Q: The target is a winged helix-turn-helix transcriptional regulator from Actinomycetota: MDATWTALADPHRRAMLDVLRERACAVGELVDELGFTQPTTSKHLRVLREAGLVKVRVHAQRRIYSIDLEQMAELDAWLAPFRQLWNERLDALGRHLDRSEPRSGEDERTQERPRDENRGRGR

The starting design is an antibody Fv: VH: EVHLQQSGPELVKPGASVKMSCKTSGYTYTDYAAHWMKQSHGKSLEWIGGIHLEEGITTYNQKFKVRATLTVGRSSSTAYMDLRSLTSEDSAVYYCVRVVSYRGRSDLVWGAGTTVTVSS VL: DIVLTQSPGSLTVSLGQRATISCRASESLYGDGDNYVHWYQQKPGQSPKLLIYRASILGFGIPARFNGSGSGTDFALTINPVEADDVATYFCQQVYDDPDTFGGGTKLEIK

Computed backbone of the complex, before any changes:
Amino acid sequence: MDATWTALADPHRRAMLDVLRERACAVGELVDELGFTQPTTSKHLRVLREAGLVKVRVHAQRRIYSIDLEQMAELDAWLAPFRQLWNERLDALGRHLDRSEPRSGEDERTQERPRDENRGRGR
Amino acid sequence: EVHLQQSGPELVKPGASVKMSCKTSGYTYTDYAAHWMKQSHGKSLEWIGGIHLEEGITTYNQKFKVRATLTVGRSSSTAYMDLRSLTSEDSAVYYCVRVVSYRGRSDLVWGAGTTVTVSS
Amino acid sequence: DIVLTQSPGSLTVSLGQRATISCRASESLYGDGDNYVHWYQQKPGQSPKLLIYRASILGFGIPARFNGSGSGTDFALTINPVEADDVATYFCQQVYDDPDTFGGGTKLEIK
């Protein structure tokens, strides 16, 4: 989605998404956290909402913004083939190293994958 | 508890530059932004500018924009301000204010200030 | 720039009385349900301490005898009852638009 990529290109909007990933926020809470002006914050939130990356509820004369996971799922789906290609290349390298060296018995158990997509970034 | 440590006092001559630092440490927290404030003796505060720590976005009071540069050392949780071409009017206490979030609430943590004295 | 005018410049009250400090902005500070003014207390030789944010919300650990009110362009900090520890200078700050600006300050003294 072109609107999604355009919305994510701006660092102000990425900073806002970082906060909203942790919790839903009113405009005032984003201003407190990020230190951008109210007009700048409201403008960028409107762009994010129109791109489908955030949704809004009205409560007590405030707009409460939260992440819209449906549009994030589309972005994740677009990235999946690239993650798959990367994983295939790591697997191919692992098989090459196993054929080229006597097995030590532990290399196959290594975490040559740099991250766990589903279980946080566990350390 | 979050601790905020600002660099020590500076005594400089007119025309010089100073680079001040502002480092946070302590318990777990999310640290989004740093702001810098100037207070001349016996006067109110002036906002110099702010920096978003992760994305590096800076905003400046136009009065200071030509002479001030805000940067971050992300790996050390340190914000910096470089102030150039100092005059006697720059003699002041310079405060760092960090915006932190803990358990979904934000707070402003003020440093103790860095005293800059410009003396001929 | 948005100008903040505080009044009075100084205020003398008796212990247990009510103190009210005014902050008037040259433009509205209201947006989307909030008013973008903060109040600070500063004692001599110390950094400012946040009392009230966004016009009416108490800062962490701030006693309920501090109260912020107002909307649009007219704001007030009320201290009731005034205690000896409240001797300080008080500032308002707008954070609506760049550059952030501060009021000139109000000194509170006890007679």

How does it sit?

A: These structures and outcomes come from computation, not measurement. Numbering runs sequentially along each chain. VH rests mainly on target P11, H12, A15 and E33, L34, F36. VL lies against target V27, G28, V31 and T37 to P39, and forms three salt bridges: VL D32 to target R63, VL D34 to target R62, and VL R54 to target D32.

Q: What does VL Y36M in CDR-L1 do?

A: It is predicted to impair binding severely. The tyrosine packs against target V31 and Q38, and a flexible methionine may be a poor substitute for that flat ring. The design has no reliable pose, so its new contacts are unknown.

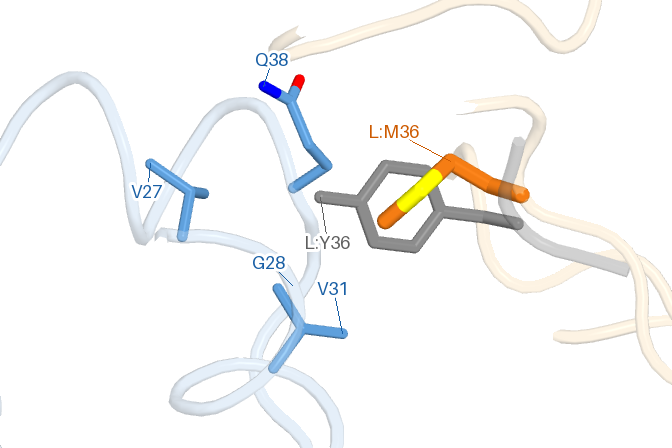
VL Y36M, overlaid on the earlier pose near target V31 and Q38, with the old side chain gray, the new orange and the target's residues blue. These views use one predicted model apiece and draw its polar contacts as dashes; the text goes by what most predictions agree on, which may be fewer bonds.

Q: What about VL D34Q in CDR-L1 with framework VL Y53N?

A: The pair is computed to be highly unfavorable, and the pose is again uncertain. Neutral glutamine cannot keep the salt bridge from VL D34 to target R62, while VL Y53 only grazes target D32. The lost charge is a plausible cause, but neither mutation appears alone.

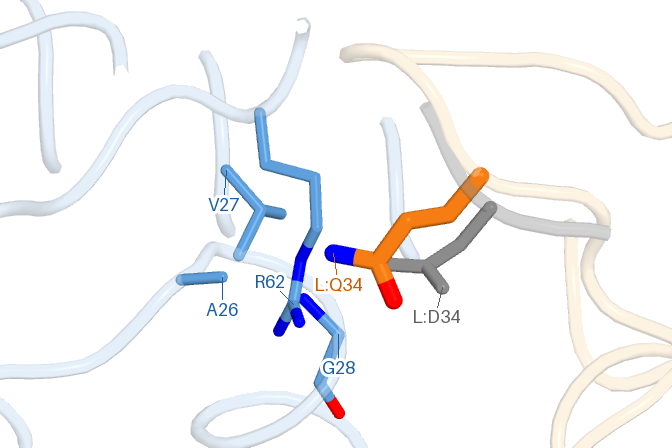
VL D34Q beside target V27, G28 and R62.

Q: And VH V99T in CDR-H3?

A: This is predicted to improve binding, making it the best design so far. Threonine resembles valine in shape but adds a hydroxyl, and both just brush target D32. The pose shifts and VL D97 gains packing on target P39, so the benefit may be indirect.

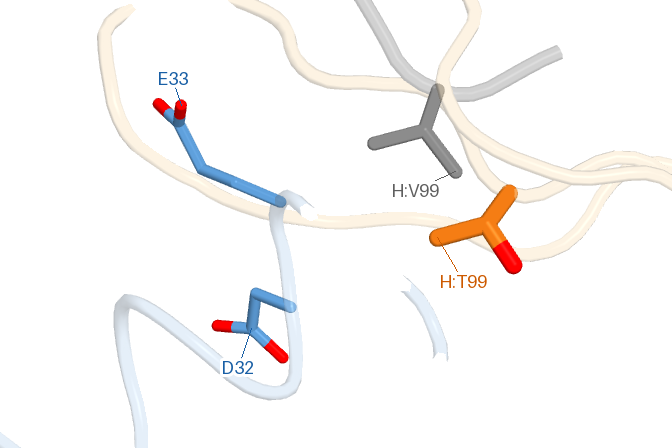
VH V99T near target D32 and E33.

Q: Building on that, how does VL Y96H in CDR-L3 fare?

A: It is computed to be unfavorable. Tyrosine packs on target Q38 and P39 and hydrogen-bonds to Q38 twice, once backbone to backbone. The smaller histidine keeps only the P39 packing. In the shifted pose, VH gains some packing, but VH H52 leaves target L34, and VH S106 and VL Y53 lose hydrogen bonds to target D32. The tyrosine probably helps seat the whole Fv, and it stays.

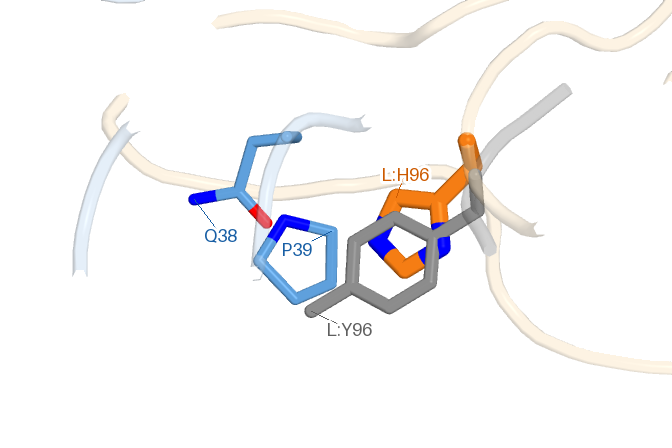
VL Y96H beside target Q38 and P39.

Q: What happens with VL D98R, in the same loop?

A: Predicted binding is about the same, so it is not kept. Both residues pack on target T37. Arginine adds a hydrogen bond to the backbone of target G35, and VH T99 now packs on target D32. However, VL Y96 loses its backbone bond to target Q38, and VL D97 its packing on target P39. Gains and losses seem to cancel.

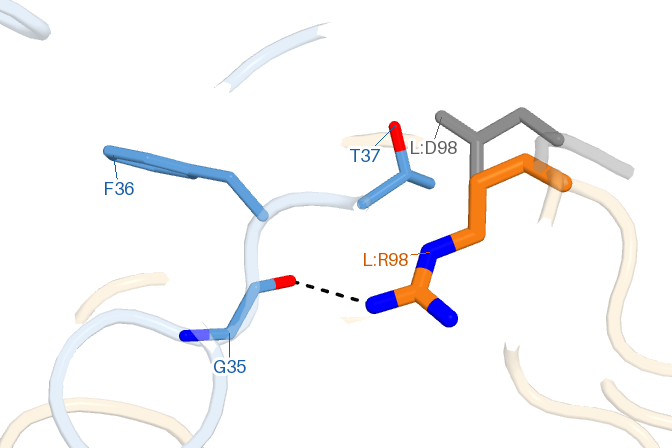
VL D98R alongside target G35, F36 and T37.

Q: What about VH E55Y in CDR-H2?

A: The mutation is computed to be favorable and is carried forward. Glutamate puts a negative charge near target D18. Tyrosine instead hydrogen-bonds to that aspartate and packs on target A15, D18 and L34, while VH H52 gains a hydrogen bond to the backbone of target E33. Relieved repulsion and better packing probably both contribute.

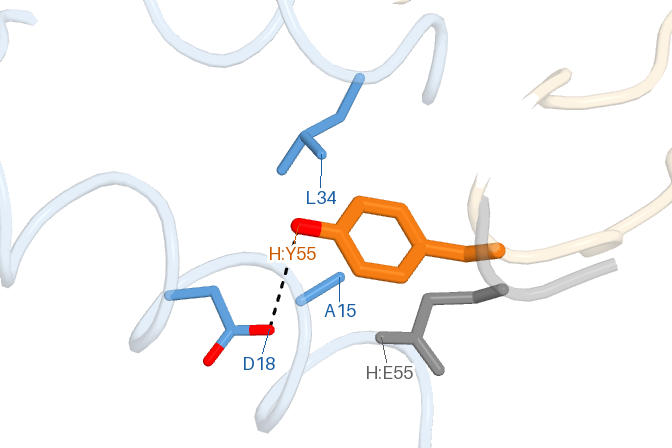
VH E55Y with target A15, D18 and L34.

Q: How does VH Y32R in CDR-H1 compare?

A: It is computed to be neutral, so the best design so far stands. Both side chains pack on target D32 and E33, and arginine replaces a hydrogen bond to E33 with a salt bridge. The cost of taking charged groups out of water may offset their attraction.

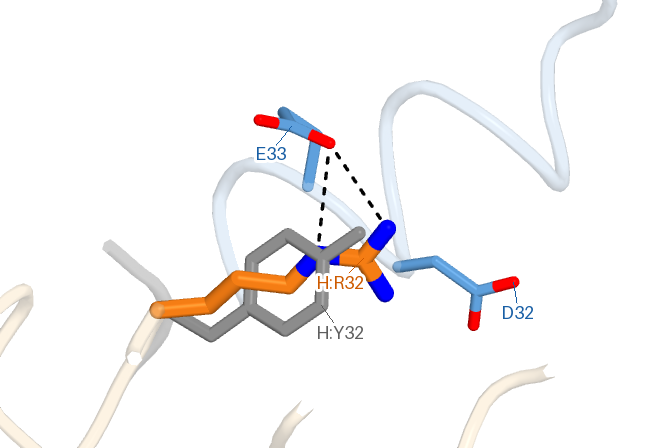
VH Y32R next to target D32 and E33.

Q: And VH H35S, also in CDR-H1?

A: Little change in binding is predicted, and it is set aside. Histidine only skims target G35, and serine makes no lasting contact. Although the pose shifts, there seems little direct interaction to lose.

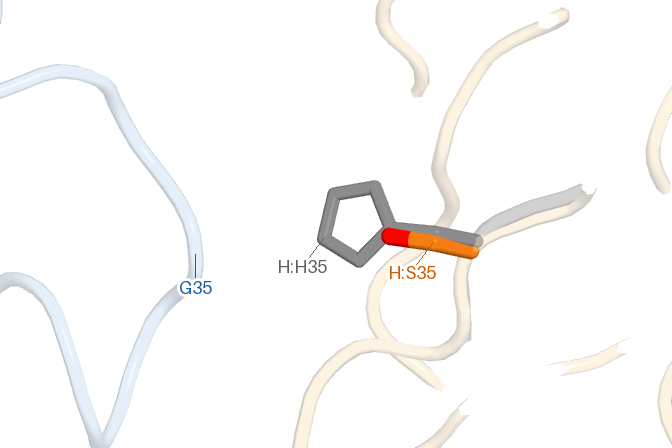
VH H35S near target G35.

Q: What does VH Y32F do?

A: Predicted binding holds steady, and tyrosine is retained. Phenylalanine preserves the packing on target D32 and E33 but lacks the hydroxyl that bonds to E33, suggesting that this bond adds little.

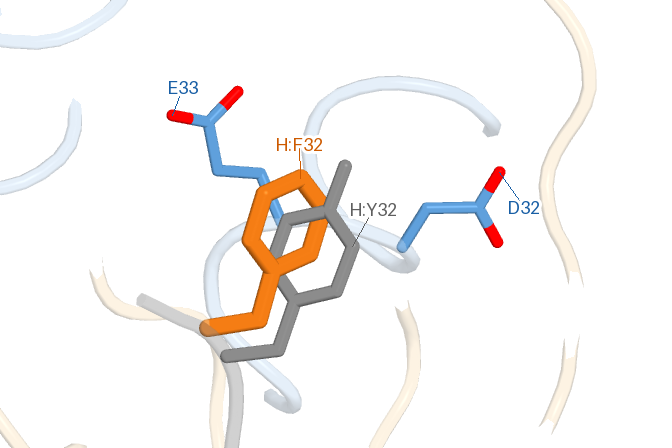
VH Y32F beside target D32 and E33.

Q: What about VH Y32R together with VH E54K in CDR-H2?

A: Together they are predicted to improve binding, and both join the best design so far. Arginine again forms a salt bridge with target E33. VH E54 has no stable target contact, whereas lysine forms a salt bridge with target D18. Since Y32R alone is neutral, the charge reversal at VH 54 is the likelier source of the gain, though it may depend on the arginine.

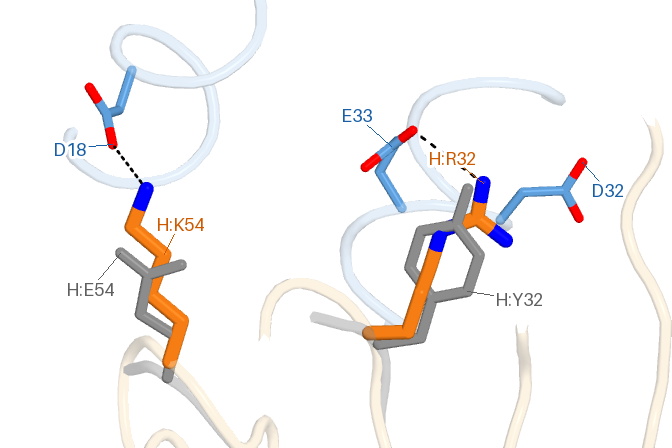
VH Y32R and E54K with target D18, D32 and E33.

Q: How does VH S106G in CDR-H3 fare?

A: It is computed to be neither favorable nor unfavorable, so serine stays. The hydrogen bond to target D32 disappears, the pose moves, and glycine makes a glancing contact with target R121. That bond appears dispensable.

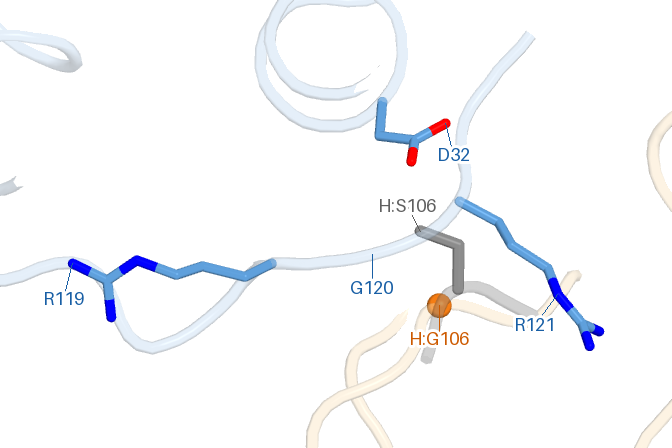
VH S106G with target D32 and R119 to R121.

Q: And VL Y30R in CDR-L1?

A: Binding is predicted to stay much the same, and the mutation is dropped. Tyrosine scarcely reaches target Q61, and arginine finds no steady partner, which fits a position at the rim of the interface.

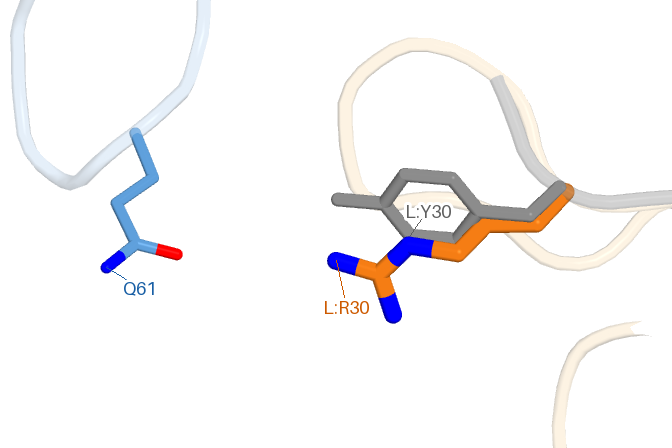
VL Y30R near target Q61.

Q: What comes of VH D31T in CDR-H1 with VH I57L in CDR-H2?

A: The computed effect is negligible, and neither is kept. Threonine, like aspartate, only brushes target E33. Leucine, as large and hydrophobic as isoleucine, preserves the packing on target P11, H12 and F36. VH T30 gains a hydrogen bond to target E33, without evident benefit.

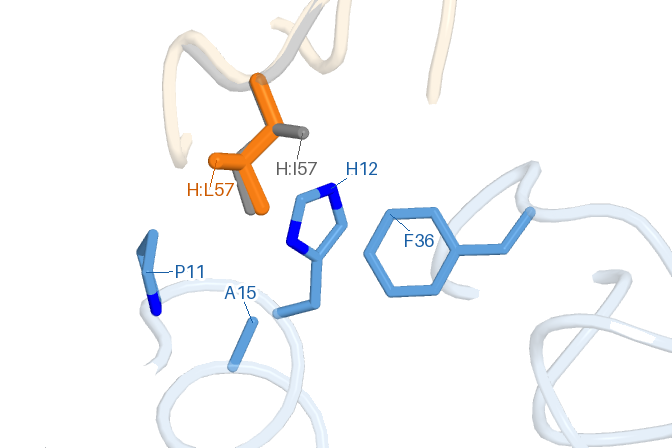
VH I57L against target P11, H12, A15 and F36.

Q: What about VL D97N in CDR-L3?

A: It leaves predicted binding essentially unchanged and is not adopted. Both residues lightly touch target T37 and P39. Neither of those is charged, which may be why removing the binder's charge matters little.

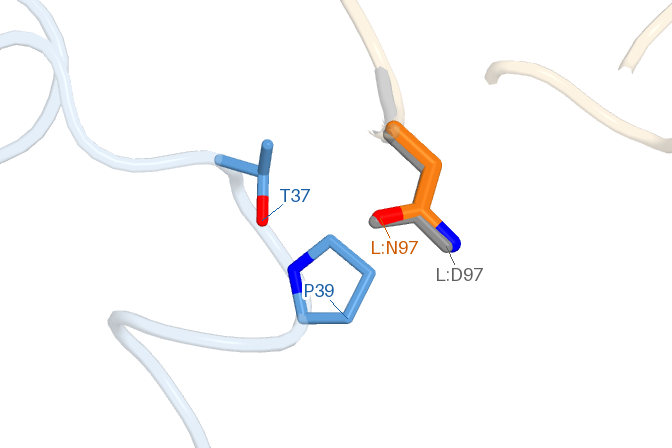
VL D97N beside target T37 and P39.

Q: And VL Y30F with VL Y96T?

A: This combination is predicted to impair binding and is discarded. Phenylalanine loses a faint contact with target Q61. Threonine gives up the tyrosine's packing on target Q38 and P39 and its hydrogen bonds to Q38, leaving only light contacts. The pose shifts, and VL D98 no longer packs on target T37. Y96T is the likelier cause, given the earlier results at both positions, but it is not isolated.

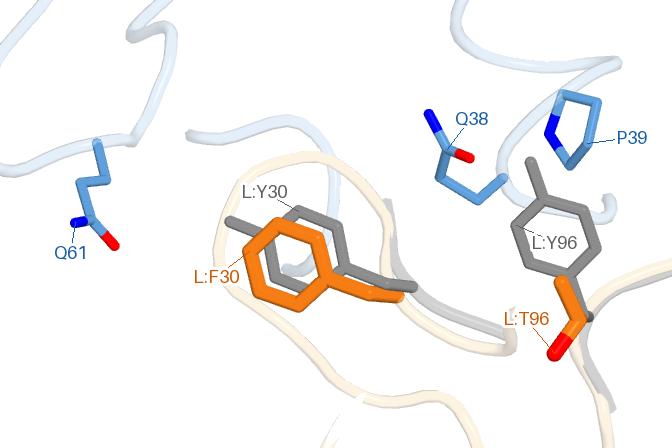
VL Y96T and Y30F with target Q38, P39 and Q61.

Q: Which design is best overall?

A: The one carrying VH Y32R, E54K, E55Y and V99T, with VL unchanged. It is predicted to bind far better than the start, with a confidently modelled interface.

Its sequence is: VH: EVHLQQSGPELVKPGASVKMSCKTSGYTYTDRAAHWMKQSHGKSLEWIGGIHLKYGITTYNQKFKVRATLTVGRSSSTAYMDLRSLTSEDSAVYYCVRTVSYRGRSDLVWGAGTTVTVSS VL: DIVLTQSPGSLTVSLGQRATISCRASESLYGDGDNYVHWYQQKPGQSPKLLIYRASILGFGIPARFNGSGSGTDFALTINPVEADDVATYFCQQVYDDPDTFGGGTKLEIK

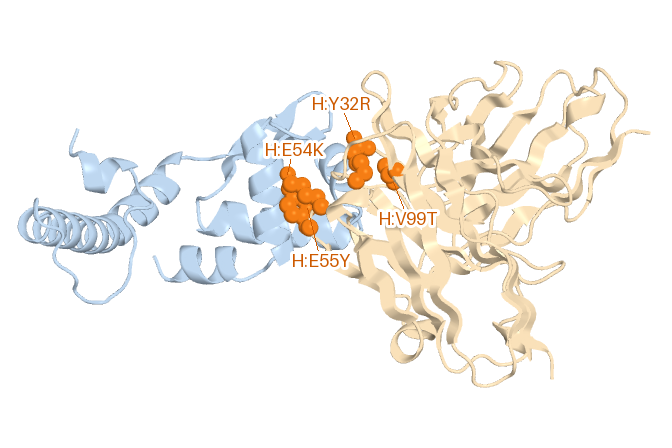
The final complex, with the target pale blue, the binder pale orange and the side chains that differ from the start as orange spheres.

Q: What does this target want from a binder?

A: The predictions favor keeping tyrosine at VL 36 and 96, against target V31, Q38 and P39. They also support charge matching: aspartates at VL 32 and 34 for target R63 and R62, and arginine at VL 54 for target D32, though none is varied alone.

In VH, they favor tyrosine at 55 and probably lysine at 54 by target D18, with threonine at 99. A branched hydrophobic residue suits VH 57, and VH 32 accepts an aromatic ring or arginine. VH 35 and 106 and VL 30, 97 and 98 tolerate the replacements seen here.

The predictions argue against acidic residues near target D18, smaller side chains at VL 36 or 96, and changing VL D34 and Y53 together. An extra hydrogen bond or salt bridge does not by itself ensure better predicted binding.